# Side-chain changes in a minibinder against a DinB-like domain-containing protein

Target, a DinB-like domain-containing protein from the Terrabacteria group: MTDPLPSPELSQWAQTWEQTRRLTYDLLHALPYPVMNFSPHPEFGTLIRQLRHAAEMQERYIAAIRSGRMEVRAQPRQRGLEQSKENLEAYMRHLDQDLLDALRGLTPDQLGGRIEWGKTALTLRQHLMRLLQHETLHHGMWVFYAKIADLPLPPSWQETWERI

Starting minibinder, 87 residues: MIKASAEVKSKDSGIVVKIESGWVDKEAKLVIAQKREGDILVWIFLNKGEVSVVAYNKKTRKYEEVGINEGDYDTEKYSARVRIEED

The two are predicted to dock like this:
């Protein structure tokens, strides 16, 4: 499927990311568009806007792997991603591939390297952990979205999140 | 203001869900009604004037959009009748 990553640590991280993102794909595939357009409160976006946000954040995490600097406060791009589940999925799959490409370009020593985050910095290792945390945080929010409207989650989500 | 009702019948089980919302702001974006009969759950979603009716079967664990706005609908798994009143 893919060339090996530069280290066992990166391979384990990537496997965990794939498992985490697979839940996101399962959700996107399971819920019809009217459900994806549900919003629990005017101050929150729709579920599909939440998924678009998670994807655009991943794009910035990937760019920072290459540049050494994380862009934390960017405006969303208007690319029709909230209007088409198919466009959103294609974008997310492109990002997953680009993430792997960025990781393949690293040496093991670069995991301790510096990524600027505004007034502070993270190691690349910490940066990657934060990407996982961000996706997982959003999974928690999306469980909440579903619970408010008594919307059953797909089987993979019930097994992963609702039993804990 | 808008009010929506639906009658959704599961072809697999014969279960019928009759559901009706109250009067709501037509421009709102929310779930305006939800109801369960046995293994069949039904929601009416409103999105800035558009009414969508969604069904879920607890046995198959699958969603299906069964109607959009006023009309009579026939899908693989459901038949549905959606009616809309505007004030």
């Amino acid at each position: 499927m893919t060339d090996p990553l530069p280290s066992p640590e990166l391979s384990q991280w990537a496997q965990t990311w794939e498992q985490t993102r697979r839940l996101t794909y399962d959700l996107l595939h399971a819920l019809p568009y009217p459900v994806m357009n549900f919003s629990p409160h005017p101050e929150f976006g729709t579920l599909i806007r939440q998924l678009r946000h998670a994807a655009e954040m991943q794009e910035r995490y990937i760019a920072a792997i290459r540049s050494g600097r994380m862009e934390v406060r960017a405006q969303p791009r208007q690319r029709g991603l909230e209007q088409s589940k198919e466009n959103l999925e294609a974008y997310m799959r492109h990002l997953d591939q680009d993430l792997l490409d960025a990781l393949r370009g690293l040496t093991p020593d670069q995991l301790g390297g510096r990524i600027e985050w505004g007034k502070t910095a993270l190691t690349l290792r910490q940066h990657l952990m934060r990407l996982l945390q961000h996706e997982t945080l959003h999974h928690g929010m999306w469980v909440f979205y579903a619970k408010i409207a008594d919307l059953p989650l797909p089987p993979s989500w019930q097994e992963t999140w609702e039993r804990i | 203001m808008i009010k929506a009702s639906a009658e959704v019948k599961s072809k697999d089980s014969g279960i019928v869900v009759k559901i009706e919302s109250g009067w709501v702001d037509k421009e709102a974006k929310l779930v305006i009604a939800q109801k369960r009969e046995g293994d069949i759950l039904v929601w009416i979603f409103l999105n800035k004037g558009e009414v969508s009716v969604v069904a879920y079967n607890k046995k198959t664990r699958k969603y299906e959009e069964v109607g959009i706005n006023e009309g009579d609908y026939d899908t693989e798994k459901y038949s549905a009748r959606v009616r809309i009143e505007e004030d």

The site lay mainly on two stretches of target helix and loop, A30 to S39 and A149 to Q158. It was largely nonpolar, with target P32, P34, V35 and F38 in one stretch and L151 and P152 beside the acidic D150 in the other. The binder met it with strands 3 to 6. All structures and binding outcomes here were computed, and none was measured in an assay. Each mutant was made from and compared with the parent, the best design up to that point.

## V to A at position 54 and R to S at position 61

Checked in silico, V to A at position 54 with R to S at position 61 looked like a large downgrade. Binder V54, on strand 5, had rested against target P32, P34 and V35, while binder R61, on strand 6, touched target P155 and hydrogen-bonded to Q158. The mutant could not be placed reliably, and the effects of the two shorter side chains could not be separated.

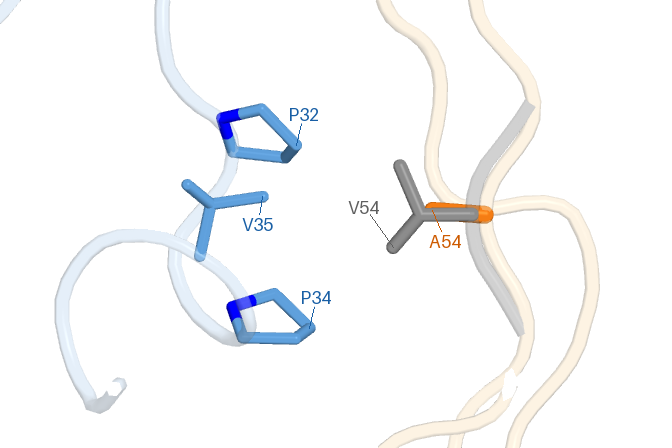
V to A at position 54, overlaid on the parent's pose near target P32, P34 and V35, with the old side chain gray, the new one orange and target residues blue. Dashes in these pictures mark polar contacts in a single prediction; the text counts only contacts that most of the models share.

## I to Q at position 32

Introducing I to Q at position 32 greatly decreased predicted affinity. The isoleucine, on strand 3, had made no consistent target contact. Glutamine reached target F38 and A149, but binder Q34 lost its hydrogen bond to target D150. A polar amide may have been a poor match for those nonpolar neighbours.

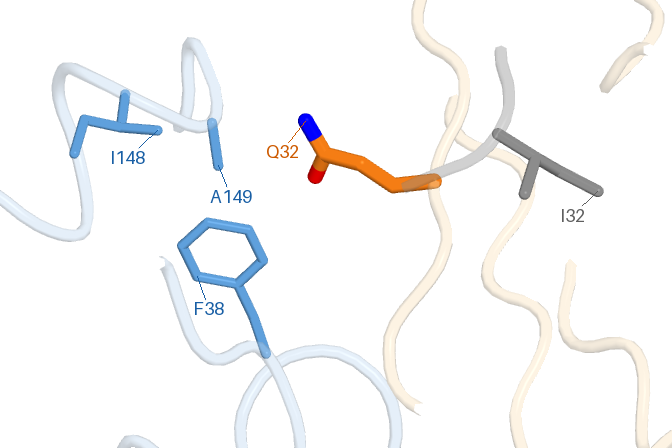
I to Q at position 32, with target F38, I148 and A149.

## Y to L at position 56 and R to G at position 61

When introduced together, Y to L at position 56 and R to G at position 61 severely impaired modelled binding. The changes removed a strand 5 ring that lay against target P152 and the side chain that reached target P155 and Q158. No dependable complex emerged. Lost packing or glycine's low strand propensity could have contributed.

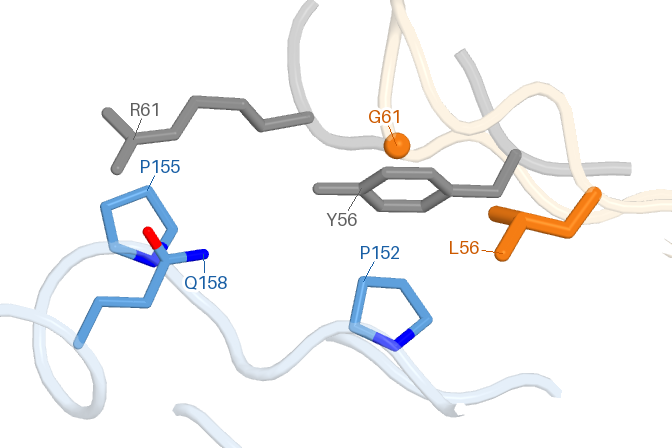
Y to L at position 56 and R to G at position 61, with target P152, P155 and Q158.

## R to I at position 61

The predicted outcome for R to I at position 61, relative to the parent, was a wash. Isoleucine kept the contact with target P155 but gave up the hydrogen bond to Q158, which therefore appeared dispensable. The change was not kept.

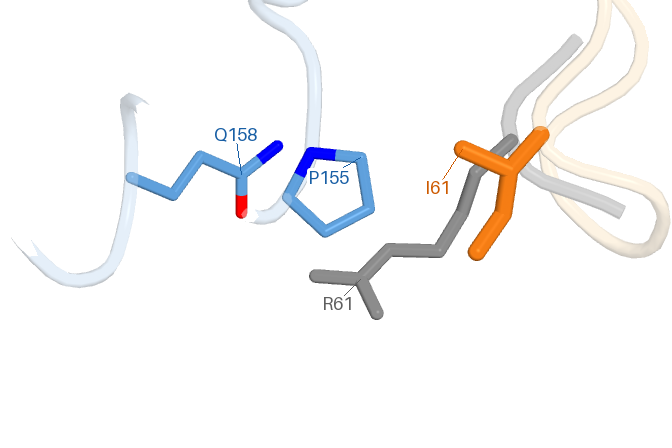
R to I at position 61, with target P155 and Q158.

## Q to F at position 34 and V to L at position 54

In silico, Q to F at position 34 with V to L at position 54 appeared far worse than the parent. Binder Q34, on strand 3, had hydrogen-bonded to target D150, which a phenyl ring cannot do. Leucine may also have crowded target P32, P34 and V35, but the mutant's placement was too uncertain to tell.

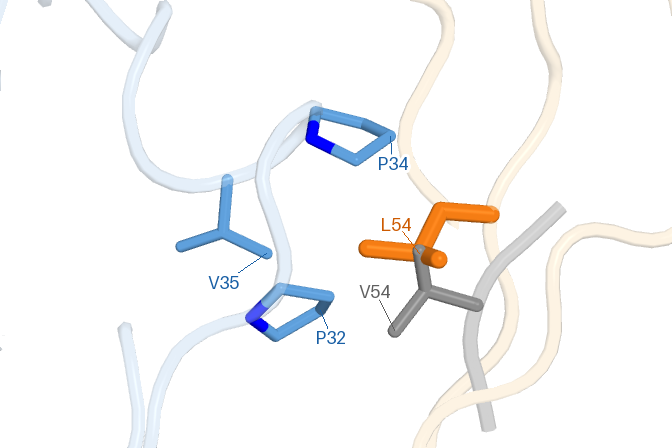
V to L at position 54, with target P32, P34 and V35.

## F to V at position 45 and S to M at position 52

Introducing F to V at position 45 and S to M at position 52 sharply lowered computed affinity. Binder F45, on strand 4, had covered target P34, V35 and F38, and binder S52, on strand 5, had touched target P34. With one side chain shrunk and the other enlarged, no credible binding arrangement was found.

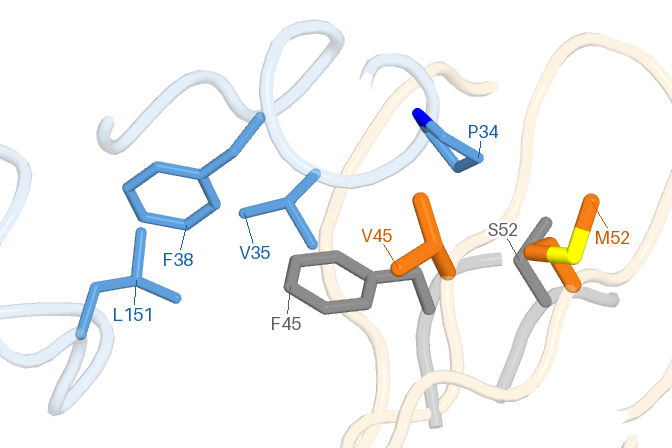
F to V at position 45 and S to M at position 52, with target P34, V35, F38 and L151.

## Y to R at position 63

Once placed in the binder, Y to R at position 63 greatly weakened predicted binding. The tyrosine, on strand 6, had bridged both stretches, contacting target L31, P32, L151 and P152 and hydrogen-bonding to the P152 backbone. The mutant had no well-defined position, probably because a flexible, charged side chain could not replace the ring among these nonpolar residues.

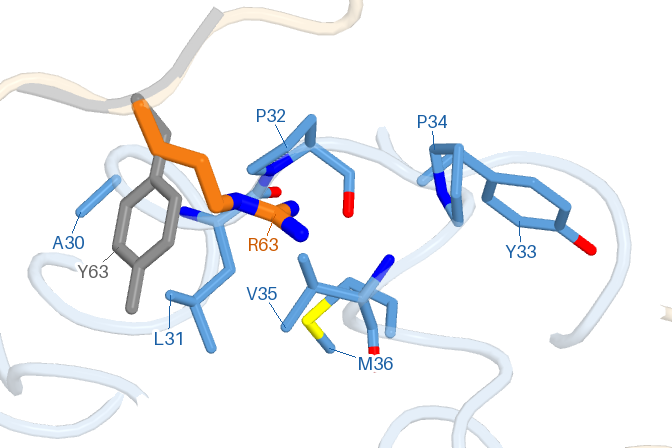
Y to R at position 63, overlaid on the parent's pose, with target A30 through M36.

## Q to F at position 34

For Q to F at position 34 alone, the computed outcome against the parent was a loss. Phenylalanine still lay against target D150, but a nonpolar ring now stood in for a hydrogen-bond partner, a likely source of the penalty. The loss was smaller than in the earlier double mutant, suggesting that leucine at binder position 54 had added its own cost.

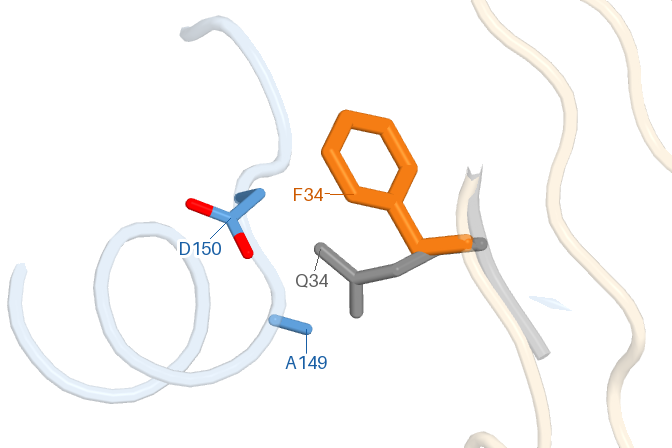
Q to F at position 34, with target A149 and D150.

## F to V at position 45

Checked alone in silico, F to V at position 45 looked like a major downgrade. No trustworthy complex was obtained, even with binder S52 intact. Valine was presumably too short to cover target P34, V35 and F38 as the ring had.

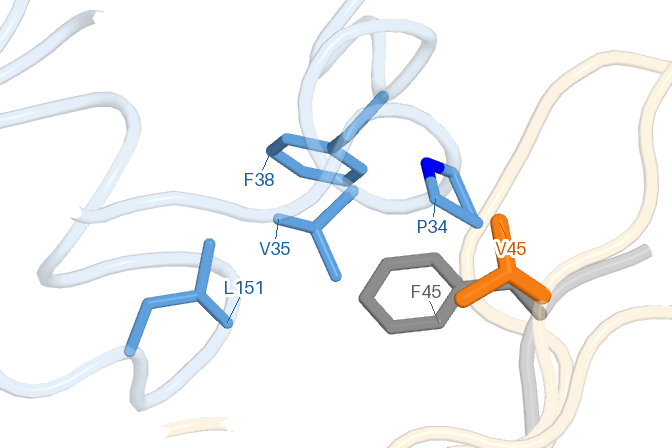
F to V at position 45, with target P34, V35, F38 and L151.

## S to A at position 52 and R to Q at position 61

Introducing S to A at position 52 and R to Q at position 61 increased predicted affinity, and this mutant became the parent. Alanine kept serine's contact with target P34, while glutamine only grazed target P155 and Q158, without arginine's hydrogen bond. A methyl group may suit the proline ring better than a hydroxyl does, but neither change was tested alone.

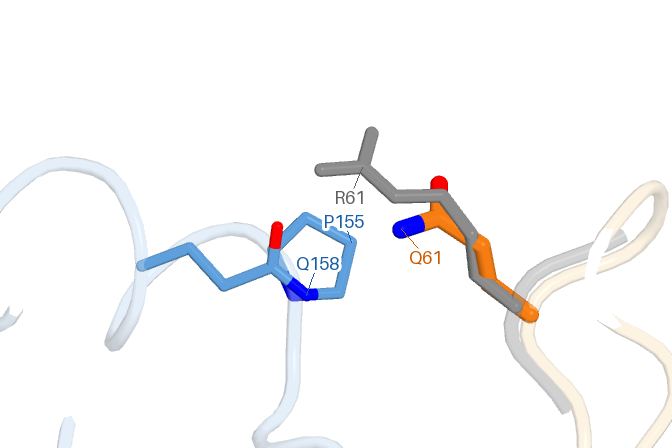
R to Q at position 61, with target P155 and Q158.

## F to Y at position 45

When introduced into the new parent, F to Y at position 45 severely impaired modelled binding. Phenylalanine had sat against target V35 and F38, whereas the mutant could not be positioned with confidence. The added hydroxyl may have lacked room or a polar partner. Together with the valine result, this suggested a close, nonpolar fit.

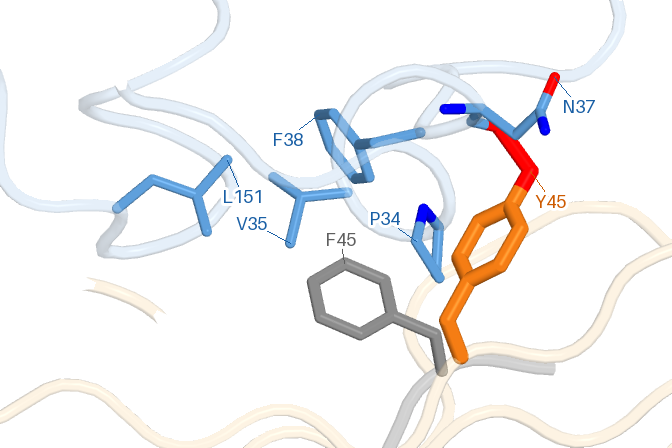
F to Y at position 45, with target P34, V35, N37, F38 and L151.

## L to S at position 30

The predicted outcome for L to S at position 30, compared with the parent, was a gain, and the change was carried forward. Neither residue at this strand 3 position made persistent contact with the target, so the contacts did not explain the result.

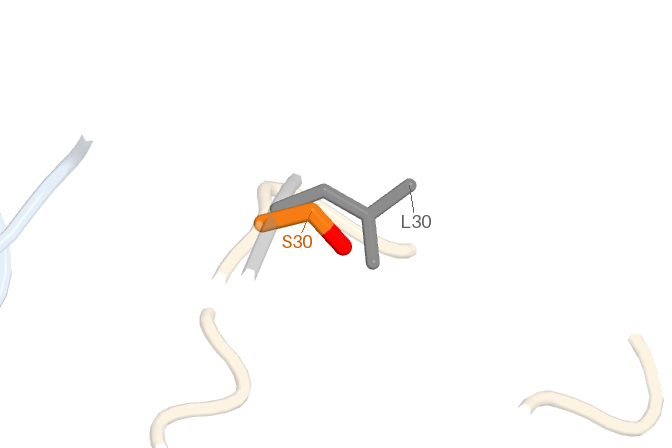
L to S at position 30, with no target residue near enough to be drawn.

## L to R at position 41 and L to I at position 46

Evaluated in silico, L to R at position 41 with L to I at position 46 looked like a wash, and the parent was retained. On strand 4, position 41 traded contact with target P152 for a hydrogen bond to the target D150 backbone, while position 46 stayed out of the interface. Binder Q34 gained packing against target D150 and a hydrogen bond to the target A149 backbone, and binder Q61 bonded to target Q158, all without net benefit.

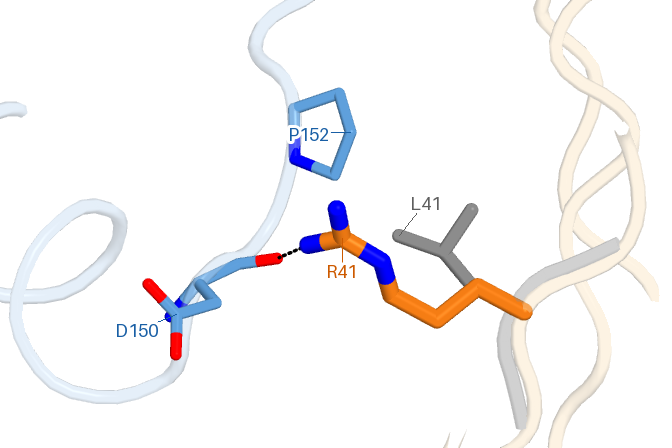
L to R at position 41, with target D150 and P152.

## Y to D at position 56

Introducing Y to D at position 56 greatly reduced expected affinity. The tyrosine had leaned on target P152, and the mutant's binding mode was unresolved. Aromatic rings pair well with proline, and a short, charged aspartate probably offered no equivalent surface.

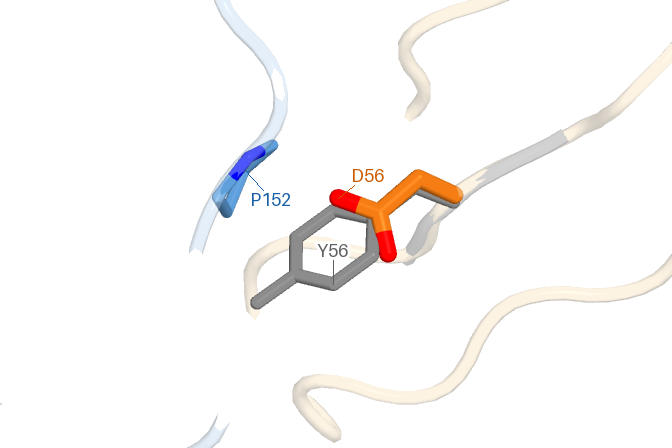
Y to D at position 56, overlaid on the parent's pose, with target P152.

## L to R at position 41

When introduced alone, L to R at position 41 had essentially no effect on predicted binding and was not kept. Leucine's contact with target P152 gave way to a marginal one with D150, and binder Q34 and Q61 gained the same contacts as in the double mutant. These gains may simply have offset the lost nonpolar contact.

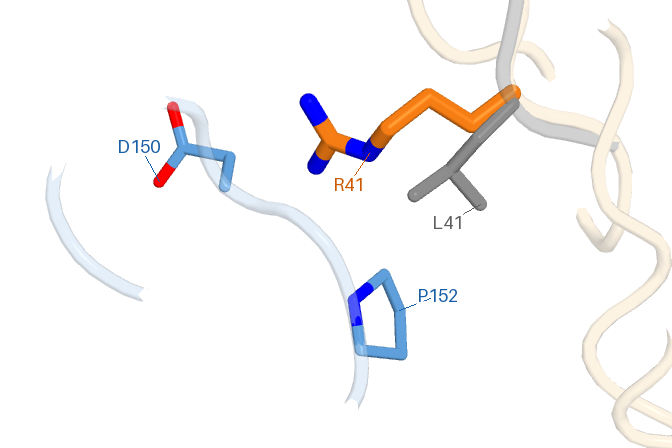
L to R at position 41, with target D150 and P152.

## Q to V at position 34

Against the parent, the computed outcome for Q to V at position 34 was a loss. Valine scarcely reached target D150, and binder V54 lost contact with target P32. As with phenylalanine, the missing hydrogen bond to target D150 was a plausible cause.

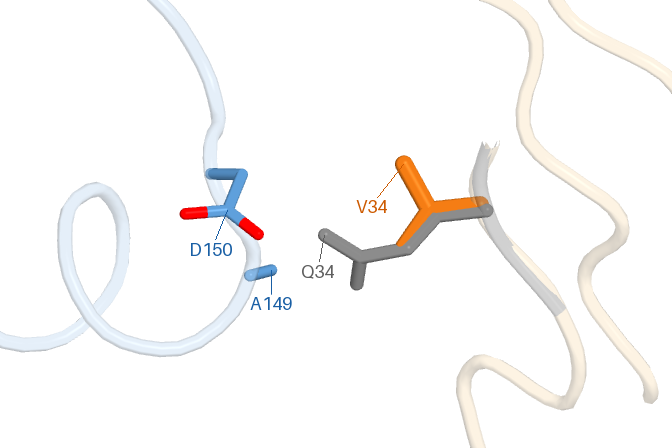
Q to V at position 34, with target A149 and D150.

## L to R at position 41 and E to L at position 65

Checked in silico, L to R at position 41 with E to L at position 65 looked about even with the parent, and neither was kept. Arginine exchanged contact with target P152 for a hydrogen bond to the D150 backbone. Leucine, on strand 6, touched target P34 as glutamate had, suggesting that this contact needed no charge. Binder Q34 gained packing against target D150 and binder Q61 bonded to target Q158, but binder V54 lost touch with target P32 and P34.

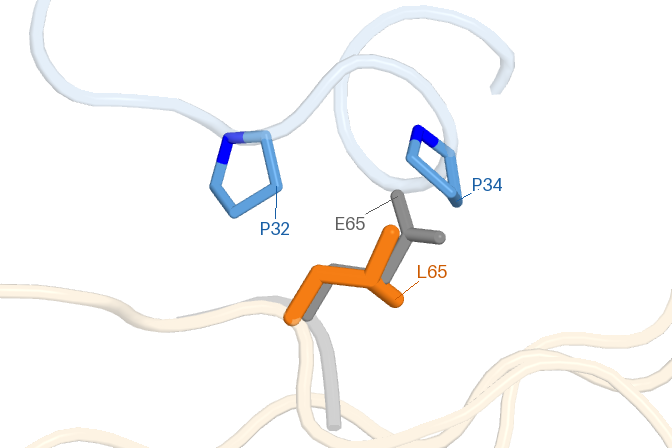
E to L at position 65, with target P32 and P34.

## V to L at position 31 and Y to I at position 63

Introducing V to L at position 31 and Y to I at position 63 sharply decreased predicted affinity. Leucine, on strand 3, kept valine's contact with target F38 and added A149, while binder N47 reached target N37. Isoleucine retained target P32 and P152 but lost L31, L151 and the backbone hydrogen bond. Binder Q34 also lost its bond to target D150, and binder L41 and V54 parted from target P152 and P32, respectively. Removal of the tyrosine was a likely cause, given the arginine result at position 63, although the two changes were not separated.

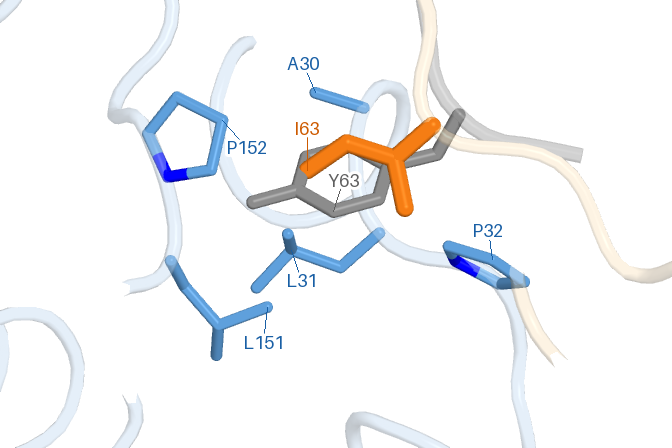
Y to I at position 63, with target A30, L31, P32, L151 and P152.

## The final design and what the target wants

Best design overall: MIKASAEVKSKDSGIVVKIESGWVDKEAKSVIAQKREGDILVWIFLNKGEVAVVAYNKKTQKYEEVGINEGDYDTEKYSARVRIEED

This design carried L to S at position 30, S to A at position 52 and R to Q at position 61. It was predicted to bind far better than the starting design, with a confidently modelled interface.

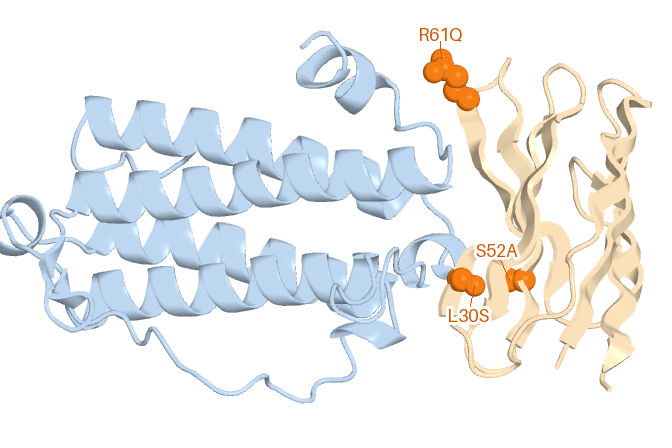
The final complex, with the target pale blue, the binder pale orange and side chains that differ from the start as orange spheres.

The predictions favored an aromatic binder face over the target's prolines and their nonpolar neighbours: F45 against target V35 and F38, Y56 against target P152, and Y63 bridging both stretches while hydrogen-bonding to the target backbone. Binder W43 contacted target L151 and P152 and bonded to the A149 backbone, but was never varied. Near target P34, the favored design had compact nonpolar residues, A52 and V54, although the evidence for both came from paired changes. At binder position 34, a hydrogen-bond donor for target D150 was preferred. Binder positions 41, 61 and 65 tolerated some substitution, and serine was favored at position 30 for reasons the contacts did not reveal.

The predictions disfavored shrinking or hydroxylating binder F45, replacing either interface tyrosine with a charged residue, putting glutamine at position 32, and making position 34 nonpolar. They rewarded keeping the aromatic packing intact more consistently than adding new contacts around it.